The starting design was a 113-residue nanobody directed at a DUF2185 domain-containing protein from Chitinophaga.

Target: MNKKFKLSAKEIVDLIPPMGGALATDKITVDGMKIGYMYREKPINELDSGWRFFEGDEGQEYTNNTKNSGVYNVNTIANYDPTIIPYLLMPIGTKMERIPGTNRFKEVFD

Starting binder: QVQLQESGGGLVQPGGSLRLSCAASGTTLTRYLQGWYRQAPGKERELVASIAILDLTAYAESVEGRFTISRDNVKNTLYLQMNSLKPEDTAMYYCRDLNLQSWGQGTQVTVSS

Modelled complex:
């Protein structure tokens, strides 16, 4: 990896027990932006939590390029933005947007 | 080994209040993500409220503003304060820690006139 992550492995502490992997865009892990959109989908395997994390202003071209994202332990993403932690128990199918300027998210429905 | 036991349910009139308790042993609450779930007859369990490290909280939309989750690390106890209760809050209530694989007995909350 030639990405310059905002947090090193030494800076990651245990904020939650092991919960599996998640997808996050580089807006979070490289650019250091807060999570503004997240959803939980059916895990692809037993190692996947189903969580997908975004800053919220990624365009479709950005998100379609897999080089702009990575797979991380959920705990790693929690270190980048601890405000997601109380929502991690939400079920598969949950979609959430940050209420701007707050540490809270609201559920979004199709 | 973490064990959680629910109490504090009962029969209450609409608009009333109840405080649920969940006694924990074998863990330090400040390191775990905990939550309250409920299950009405014929429905799936749903998360009602959660509390995380740094006292970050989240609530189901249906209970926001009426329910408050908290914990007392000295007593090793998780709480759910339920105000302005409605008939649709009738359910079996369960507490859970993220690490637990099993559910306890729960505590029944019944809201009826």

All structures and outcomes here came from computation, not from measurement. Residues are numbered sequentially along each chain, without an antibody scheme.

The binder lay across a largely nonpolar surface. Its CDR2 covered the target's helical Pro86: Ala52, Leu56 and Ala58 surrounded the ring, and Ser50 hydrogen-bonded to its backbone. Leu33 in CDR1 met target Ile85, Pro86 and Leu89, while Tyr32, Ile53, Leu98 and Asn99 reached the target loop bearing Leu15 and Pro17. From the framework, Leu47 touched target Leu89 and Met90, and Glu64 formed a salt bridge with target Arg104. This design was the first baseline, the best so far against which each new design was compared.

## Design 1: position 58

Ala58→Ser added a hydroxyl to a CDR2 methyl that rested against target Pro86 and Tyr87. Versus the baseline, it was predicted to bind far worse. No reliable bound arrangement emerged, perhaps because this snug, nonpolar spot offered the hydroxyl no partner.

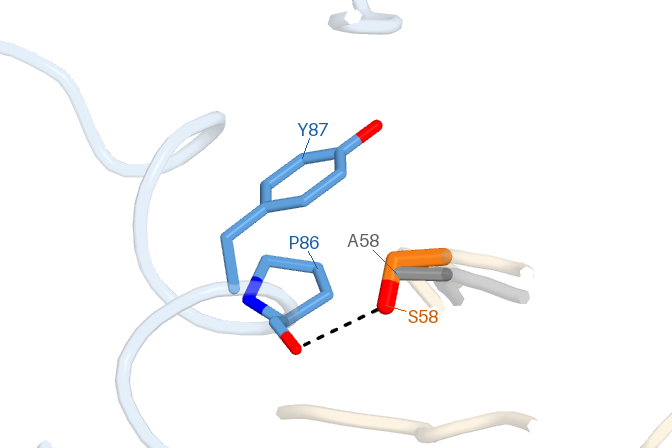
Ala58→Ser beside target Pro86 and Tyr87, with the old side chain gray, the new one orange and target residues blue. In every panel, a dashed line is a polar contact in that particular model; the text counts only contacts that most of the models share.

## Design 2: positions 32, 34 and 98

Tyr32→Leu and Gln34→Glu in CDR1 came with Leu98→Lys in CDR3. Tyr32 had touched target Pro17, Gln34 had grazed Leu89, and Leu98 had met both. The predictions suggested that the trio may render the binder more potent, and it became the baseline.

Leu32 reached target Ile16 as well as Pro17, Lys98 added Met19, and Glu34 stayed marginal. Binder Glu61 also came near the like-charged target Glu107. Broader nonpolar contact with the loop may have helped, but no substitution could be credited alone.

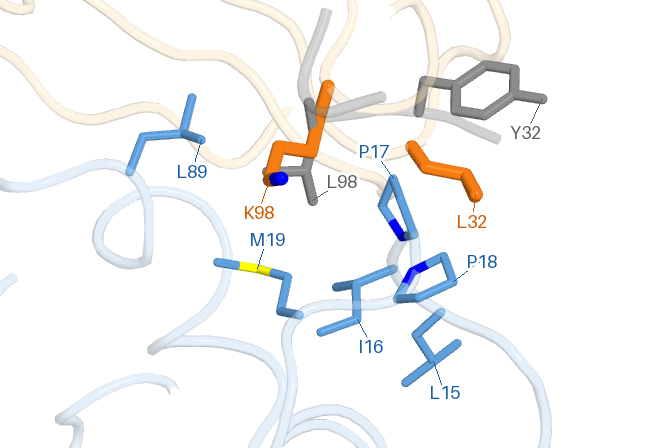
Tyr32→Leu and Leu98→Lys near target Ile16, Pro17, Met19 and Leu89.

## Design 3: positions 57, 58 and 59

Thr57→Asn, Ala58→Gly and Tyr59→Val altered consecutive CDR2 residues. Ala58 sat against target Pro86 and Tyr87, which Thr57 only brushed, and Tyr59 skimmed Met90. Together they strongly disfavored predicted binding. The binder could not be placed with confidence. Glycine removes the contacting methyl and loosens the backbone, a plausible but unisolated cause.

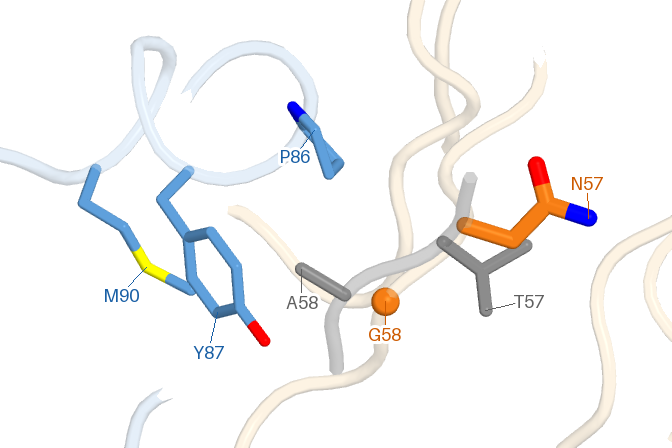
Ala58→Gly and Thr57→Asn, overlaid on the earlier pose, near target Pro86, Tyr87 and Met90.

## Design 4: positions 34, 53 and 58

Glu34→Tyr, Ile53→Phe and Ala58→Phe introduced three aromatic rings. Glu34 had been at the edge of target Leu89, Ile53 against Leu15 and Ile85, and Ala58 against Pro86 and Tyr87. Against the baseline, this design likely lost heavily on binding. Its placement was uncertain, and the rings may have demanded more room than the interface allowed.

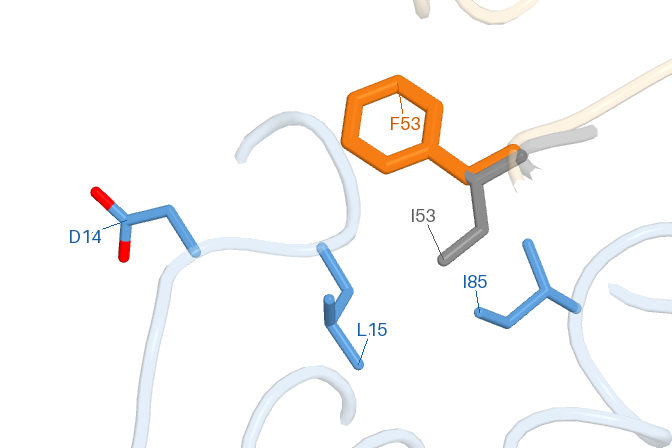
Ile53→Phe, overlaid on the earlier pose, near target Asp14, Leu15 and Ile85.

## Design 5: positions 50 and 56

Ser50→Asn changed the hydrogen-bond donor to the target's Pro86 backbone, and Leu56→Val shortened a side chain touching Pro82 and Pro86. The variant was modelled as a much worse binder than the baseline, with no dependable complex. Asparagine may have misplaced the donor, or valine may have fallen short of the prolines.

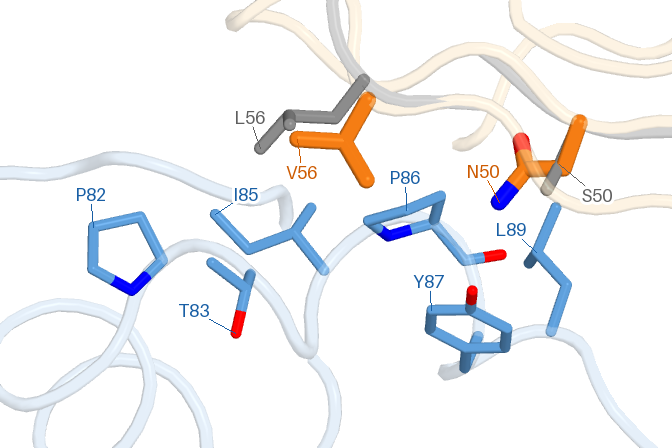
Leu56→Val and Ser50→Asn, overlaid on the earlier pose, near target Pro82, Pro86 and Leu89.

## Design 6: position 33

Leu33→Phe replaced the CDR1 side chain lying against target Ile85 and Leu89. Versus the baseline, it was expected to bind far worse. The model found no convincing fit. Both residues are hydrophobic, so shape was the likelier problem: a rigid, flat ring cannot nestle as leucine does.

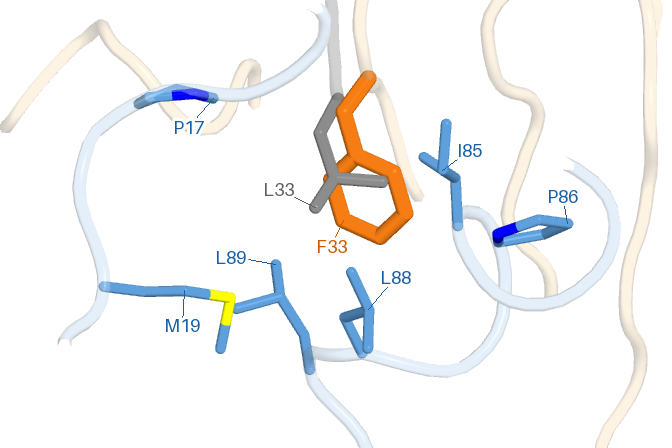
Leu33→Phe among target Pro17, Ile85, Pro86 and Leu89.

## Design 7: positions 52, 53 and 58

Ala52→Phe, Ile53→Ser and Ala58→Leu reshaped CDR2. Ala52 had touched target Ile85 and Pro86, Ile53 Leu15 and Ile85, and Ala58 Pro86 and Tyr87. In the prediction, they rendered the binder far less potent and left its position unresolved. Enlarging both alanines could have pushed CDR2 off the helix, while serine gave up nonpolar surface.

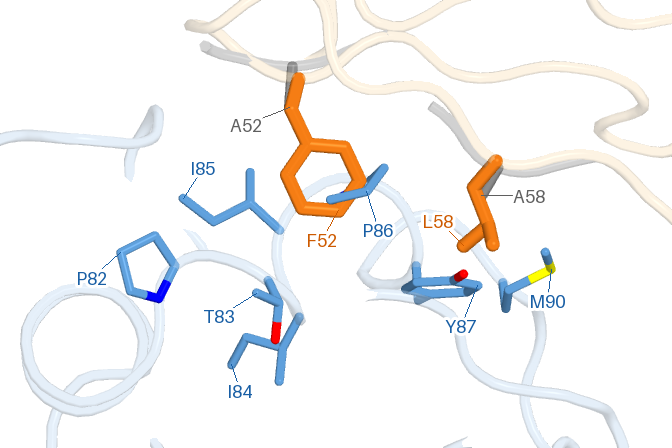
Ala58→Leu and Ala52→Phe, overlaid on the earlier pose, around target Ile85, Pro86 and Tyr87.

## Design 8: positions 33, 50 and 57

Leu33→Phe returned with Ser50→Met and Thr57→Trp. Leu33 had met target Ile85 and Leu89, Ser50 had bonded to the Pro86 backbone, and Thr57 had lightly touched Pro86 and Tyr87. The combination strongly disfavored computed binding, and no trustworthy complex formed. Phe33 had done this alone, so little could be learned about its companions.

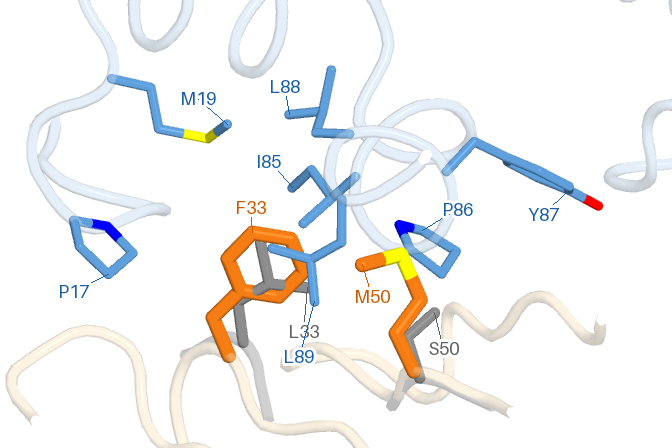
Leu33→Phe and Ser50→Met, overlaid on the earlier pose, near target Ile85, Pro86 and Leu89.

## Design 9: positions 32 and 56

Leu32→Trp enlarged the residue against target Ile16 and Pro17, and Leu56→Val trimmed the one against Pro82 and Pro86. Against the baseline, the pair likely lost on binding by a wide margin. The docking was unreliable. Position 32 had held an aromatic ring at the start, so suspicion fell somewhat more on valine.

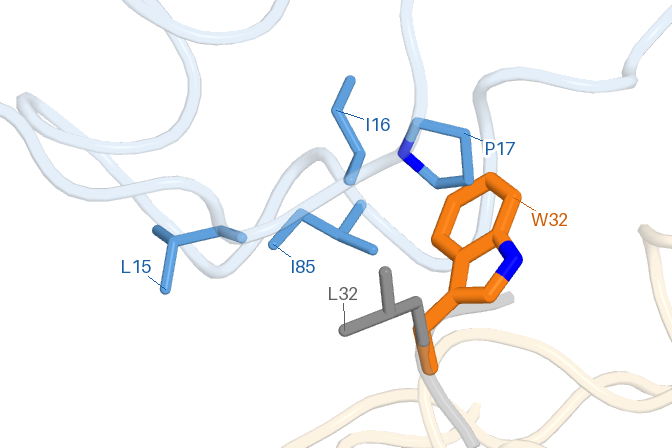
Leu32→Trp beside target Leu15, Ile16, Pro17 and Ile85.

## Design 10: positions 50, 53 and 58

Ser50→Ile, Ile53→Val and Ala58→Lys changed the residues that met, respectively, the target's Pro86 backbone, Leu15 and Ile85, and Pro86 and Tyr87. The variant was predicted to be a far worse binder, without a settled orientation. Losing the hydroxyl and forcing a long, charged chain into alanine's space were both plausible causes.

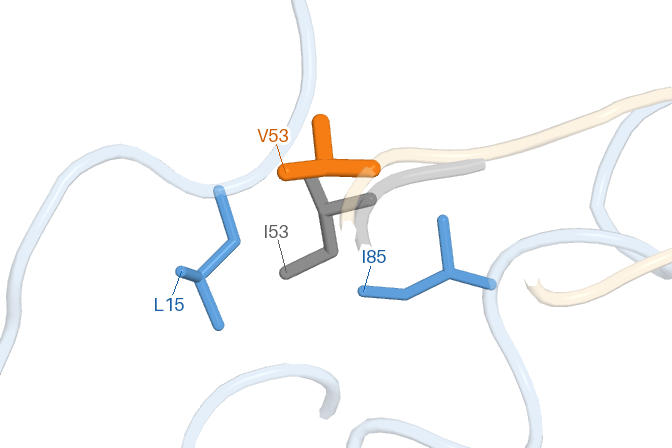
Ile53→Val, overlaid on the earlier pose, near target Leu15 and Ile85.

## Design 11: position 98

Lys98→Glu reversed the charge of a CDR3 residue touching target Pro17, Met19 and Leu89. Versus the baseline, it was predicted to bind better, and it became the new baseline.

Glu98 kept only target Leu89. Binder Leu32 lost Pro17, while Ser50 settled against Pro86 in addition to its hydrogen bond. A closer seat on the helix may have mattered, but the contacts did not clearly explain the gain.

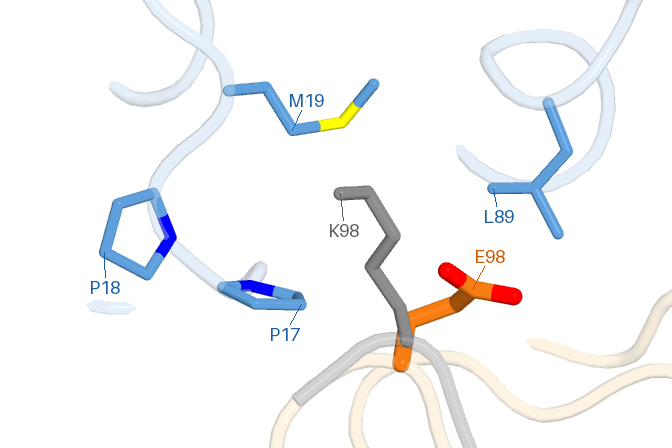
Lys98→Glu near target Pro17, Pro18, Met19 and Leu89.

## Design 12: positions 33 and 58

Leu33→Trp and Ala58→Tyr put large rings where leucine had met target Ile85 and Leu89, and alanine Pro86 and Tyr87. The modelling suggested they may render the binder much less potent. No credible complex resulted, probably through crowding at two sites that had already resisted smaller changes.

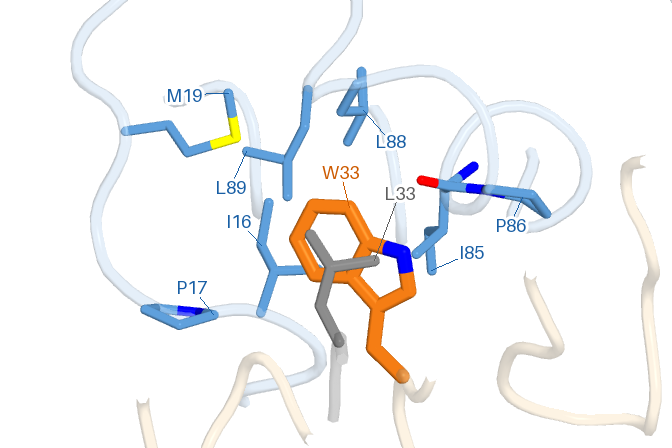
Leu33→Trp among target Ile16, Pro17, Ile85 and Leu89.

## Design 13: positions 33, 53 and 57

Leu33→Met, Ile53→Val and Thr57→Phe kept or added nonpolar character. Leu33 had touched target Ile85 and Leu89, Ile53 Leu15 and Ile85, and Thr57 the fringe of Pro86 and Tyr87. The set strongly disfavored predicted binding.

Met33 added target Ile16 and Leu88, and Phe57 reached Arg104, but Val53 only skimmed its former partners. The new contacts apparently could not compensate for a poorer fit, though the cause was not isolated.

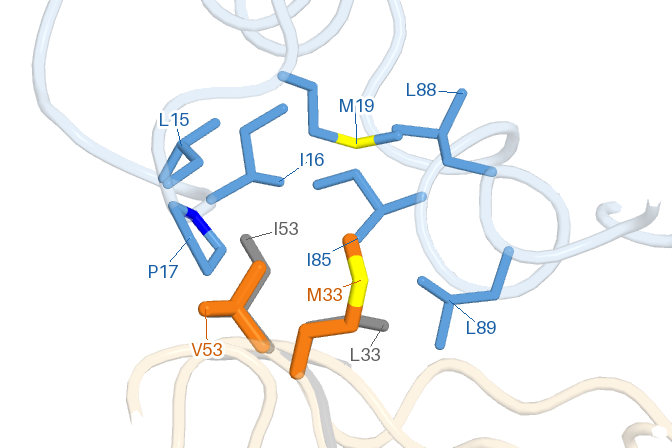
Leu33→Met and Ile53→Val near target Leu15, Ile16, Ile85, Leu88 and Leu89.

## Design 14: positions 29 and 100

Leu29→Phe in CDR1 and Leu100→Tyr in CDR3 changed residues with no consistent target contact. Against the baseline, the pair likely won on binding, and both were carried forward. Neither ring steadily touched the target, so contacts offered no explanation. One or both may have supported the binder's own loops.

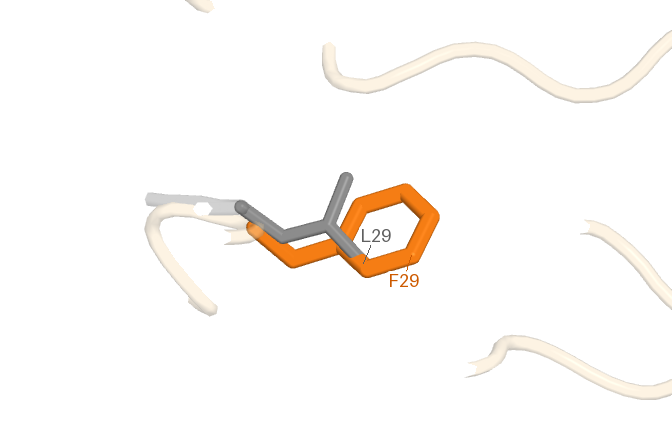
Leu29→Phe, with no target residue close enough to be drawn.

## Design 15: position 56

Leu56→Val now came alone, at the contact with target Pro82 and Pro86. The variant was computed to be a far worse binder than the baseline, and its placement was again doubtful. Valine is shorter and branches nearer the backbone, so it probably could not span both prolines. This substitution could have sufficed to explain designs 5 and 9.

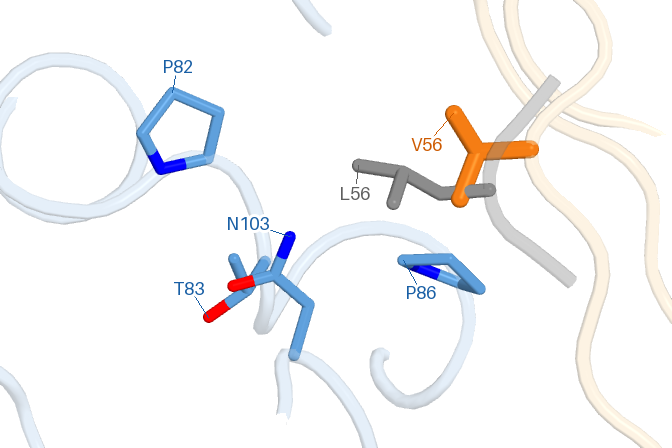
Leu56→Val near target Pro82, Thr83, Pro86 and Asn103.

## Design 16: positions 33, 50 and 98

Leu33→Val, Ser50→Ala and Glu98→Leu came together. Leu33 had touched target Pro17, Ile85 and Leu89, Ser50 had contacted and hydrogen-bonded to Pro86, and Glu98 had met Leu89. Versus the baseline, the design was expected to bind far worse.

Val33 traded target Pro17 for Ile16, and Ala50 touched Pro86 without the hydrogen bond. Binder Leu98 and Leu32 regained Pro17, Tyr37 bonded to the target's Leu89 backbone, Glu64 paired with target Arg104, and Glu61 left target Glu107. These apparent gains seemingly mattered less than the fit at 33, 50 or 98.

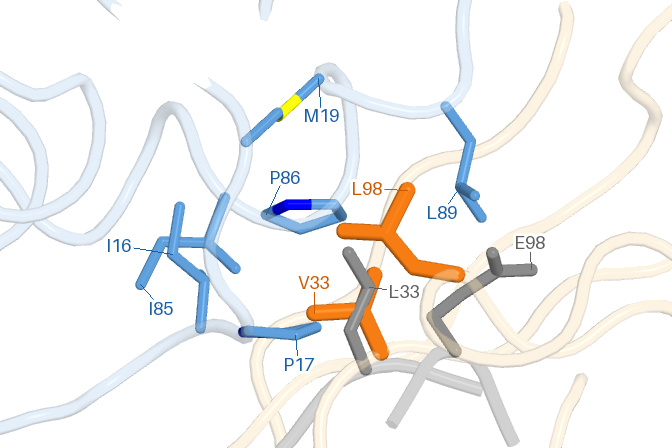
Leu33→Val and Glu98→Leu near target Ile16, Pro17, Ile85 and Leu89.

## Design 17: position 50

Ser50→Met alone replaced the serine that touched target Pro86 and bonded to its backbone. The prediction was that it may render the binder less potent than the baseline. Met50 still touched the proline but lacked the hydrogen bond, and binder Leu32 lost target Ile16. Nonpolar contact apparently could not replace a small, well-placed donor.

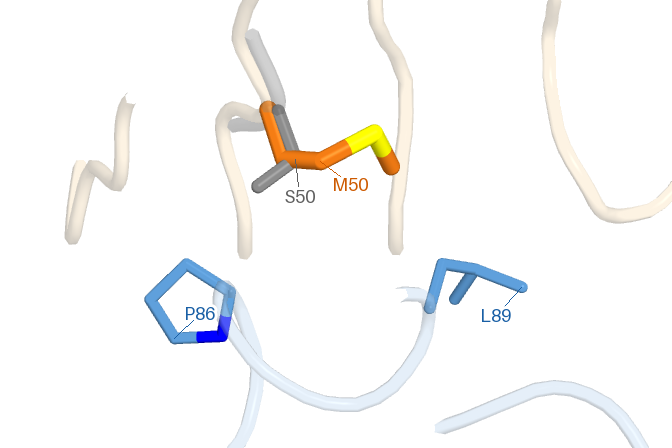
Ser50→Met beside target Pro86 and Leu89.

## Design 18: position 34

Glu34→Gln restored the starting residue at a position then lacking steady target contact. It had a roughly neutral influence on predicted binding, and the baseline kept Glu34. Gln34 also stayed clear of the target, and binder Glu64 regained its salt bridge with target Arg104 without evident benefit. Gln34→Glu had therefore probably contributed little to design 2.

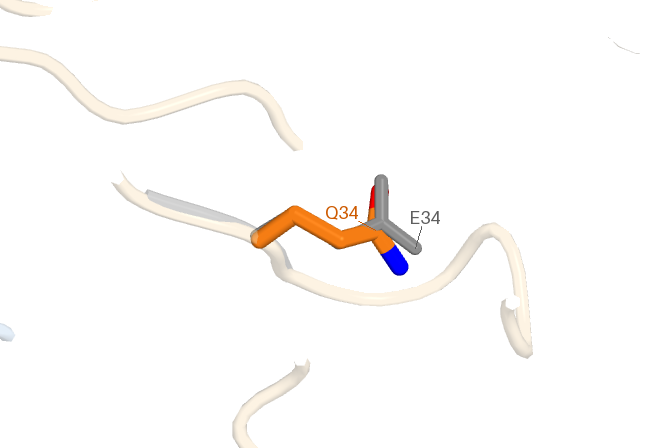
Glu34→Gln, with no target residue close enough to be drawn.

## The overall best and the target's preferences

Design 14 was the best overall, carrying Leu29→Phe, Tyr32→Leu, Gln34→Glu, Leu98→Glu and Leu100→Tyr. It had a confidently modelled interface and was predicted to bind far better than the start.

Final binder: QVQLQESGGGLVQPGGSLRLSCAASGTTFTRLLEGWYRQAPGKERELVASIAILDLTAYAESVEGRFTISRDNVKNTLYLQMNSLKPEDTAMYYCRDENYQSWGQGTQVTVSS

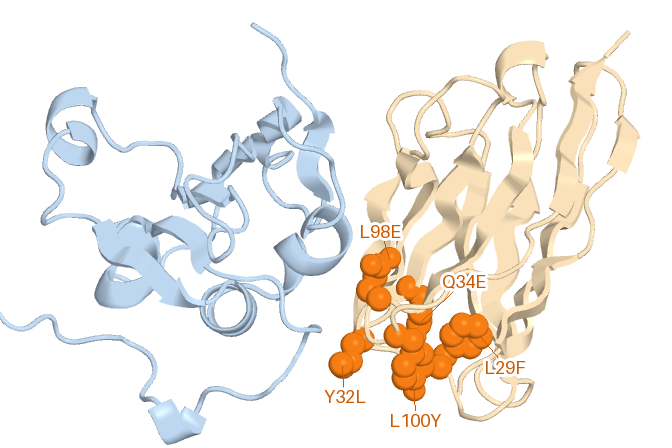
The whole final complex, with the target pale blue, the binder pale orange and side chains that differ from the start as orange spheres.

The predictions favored a close, mostly aliphatic fit around target Pro82, Ile85, Pro86, Tyr87 and Leu89. In the binder, that meant leucine at 33 and 56, alanine at 58, and serine at 50 for the backbone hydrogen bond, each supported by a single substitution. Small Ala52 and nonpolar Ile53 also seemed worth keeping, though they were changed only in combinations. Leu47 and Asn99 made contacts but went untested.

The predicted gains lay around this core: glutamate over lysine at 98, leucine at 32 as part of a group, and the aromatic pair at 29 and 100. Position 34 accepted glutamate or glutamine. The predictions argued against rings at 33, added bulk or polarity at 58, shortening 56 and removing the hydroxyl at 50, and gave no reason to trade the fit on the helix for extra contacts elsewhere.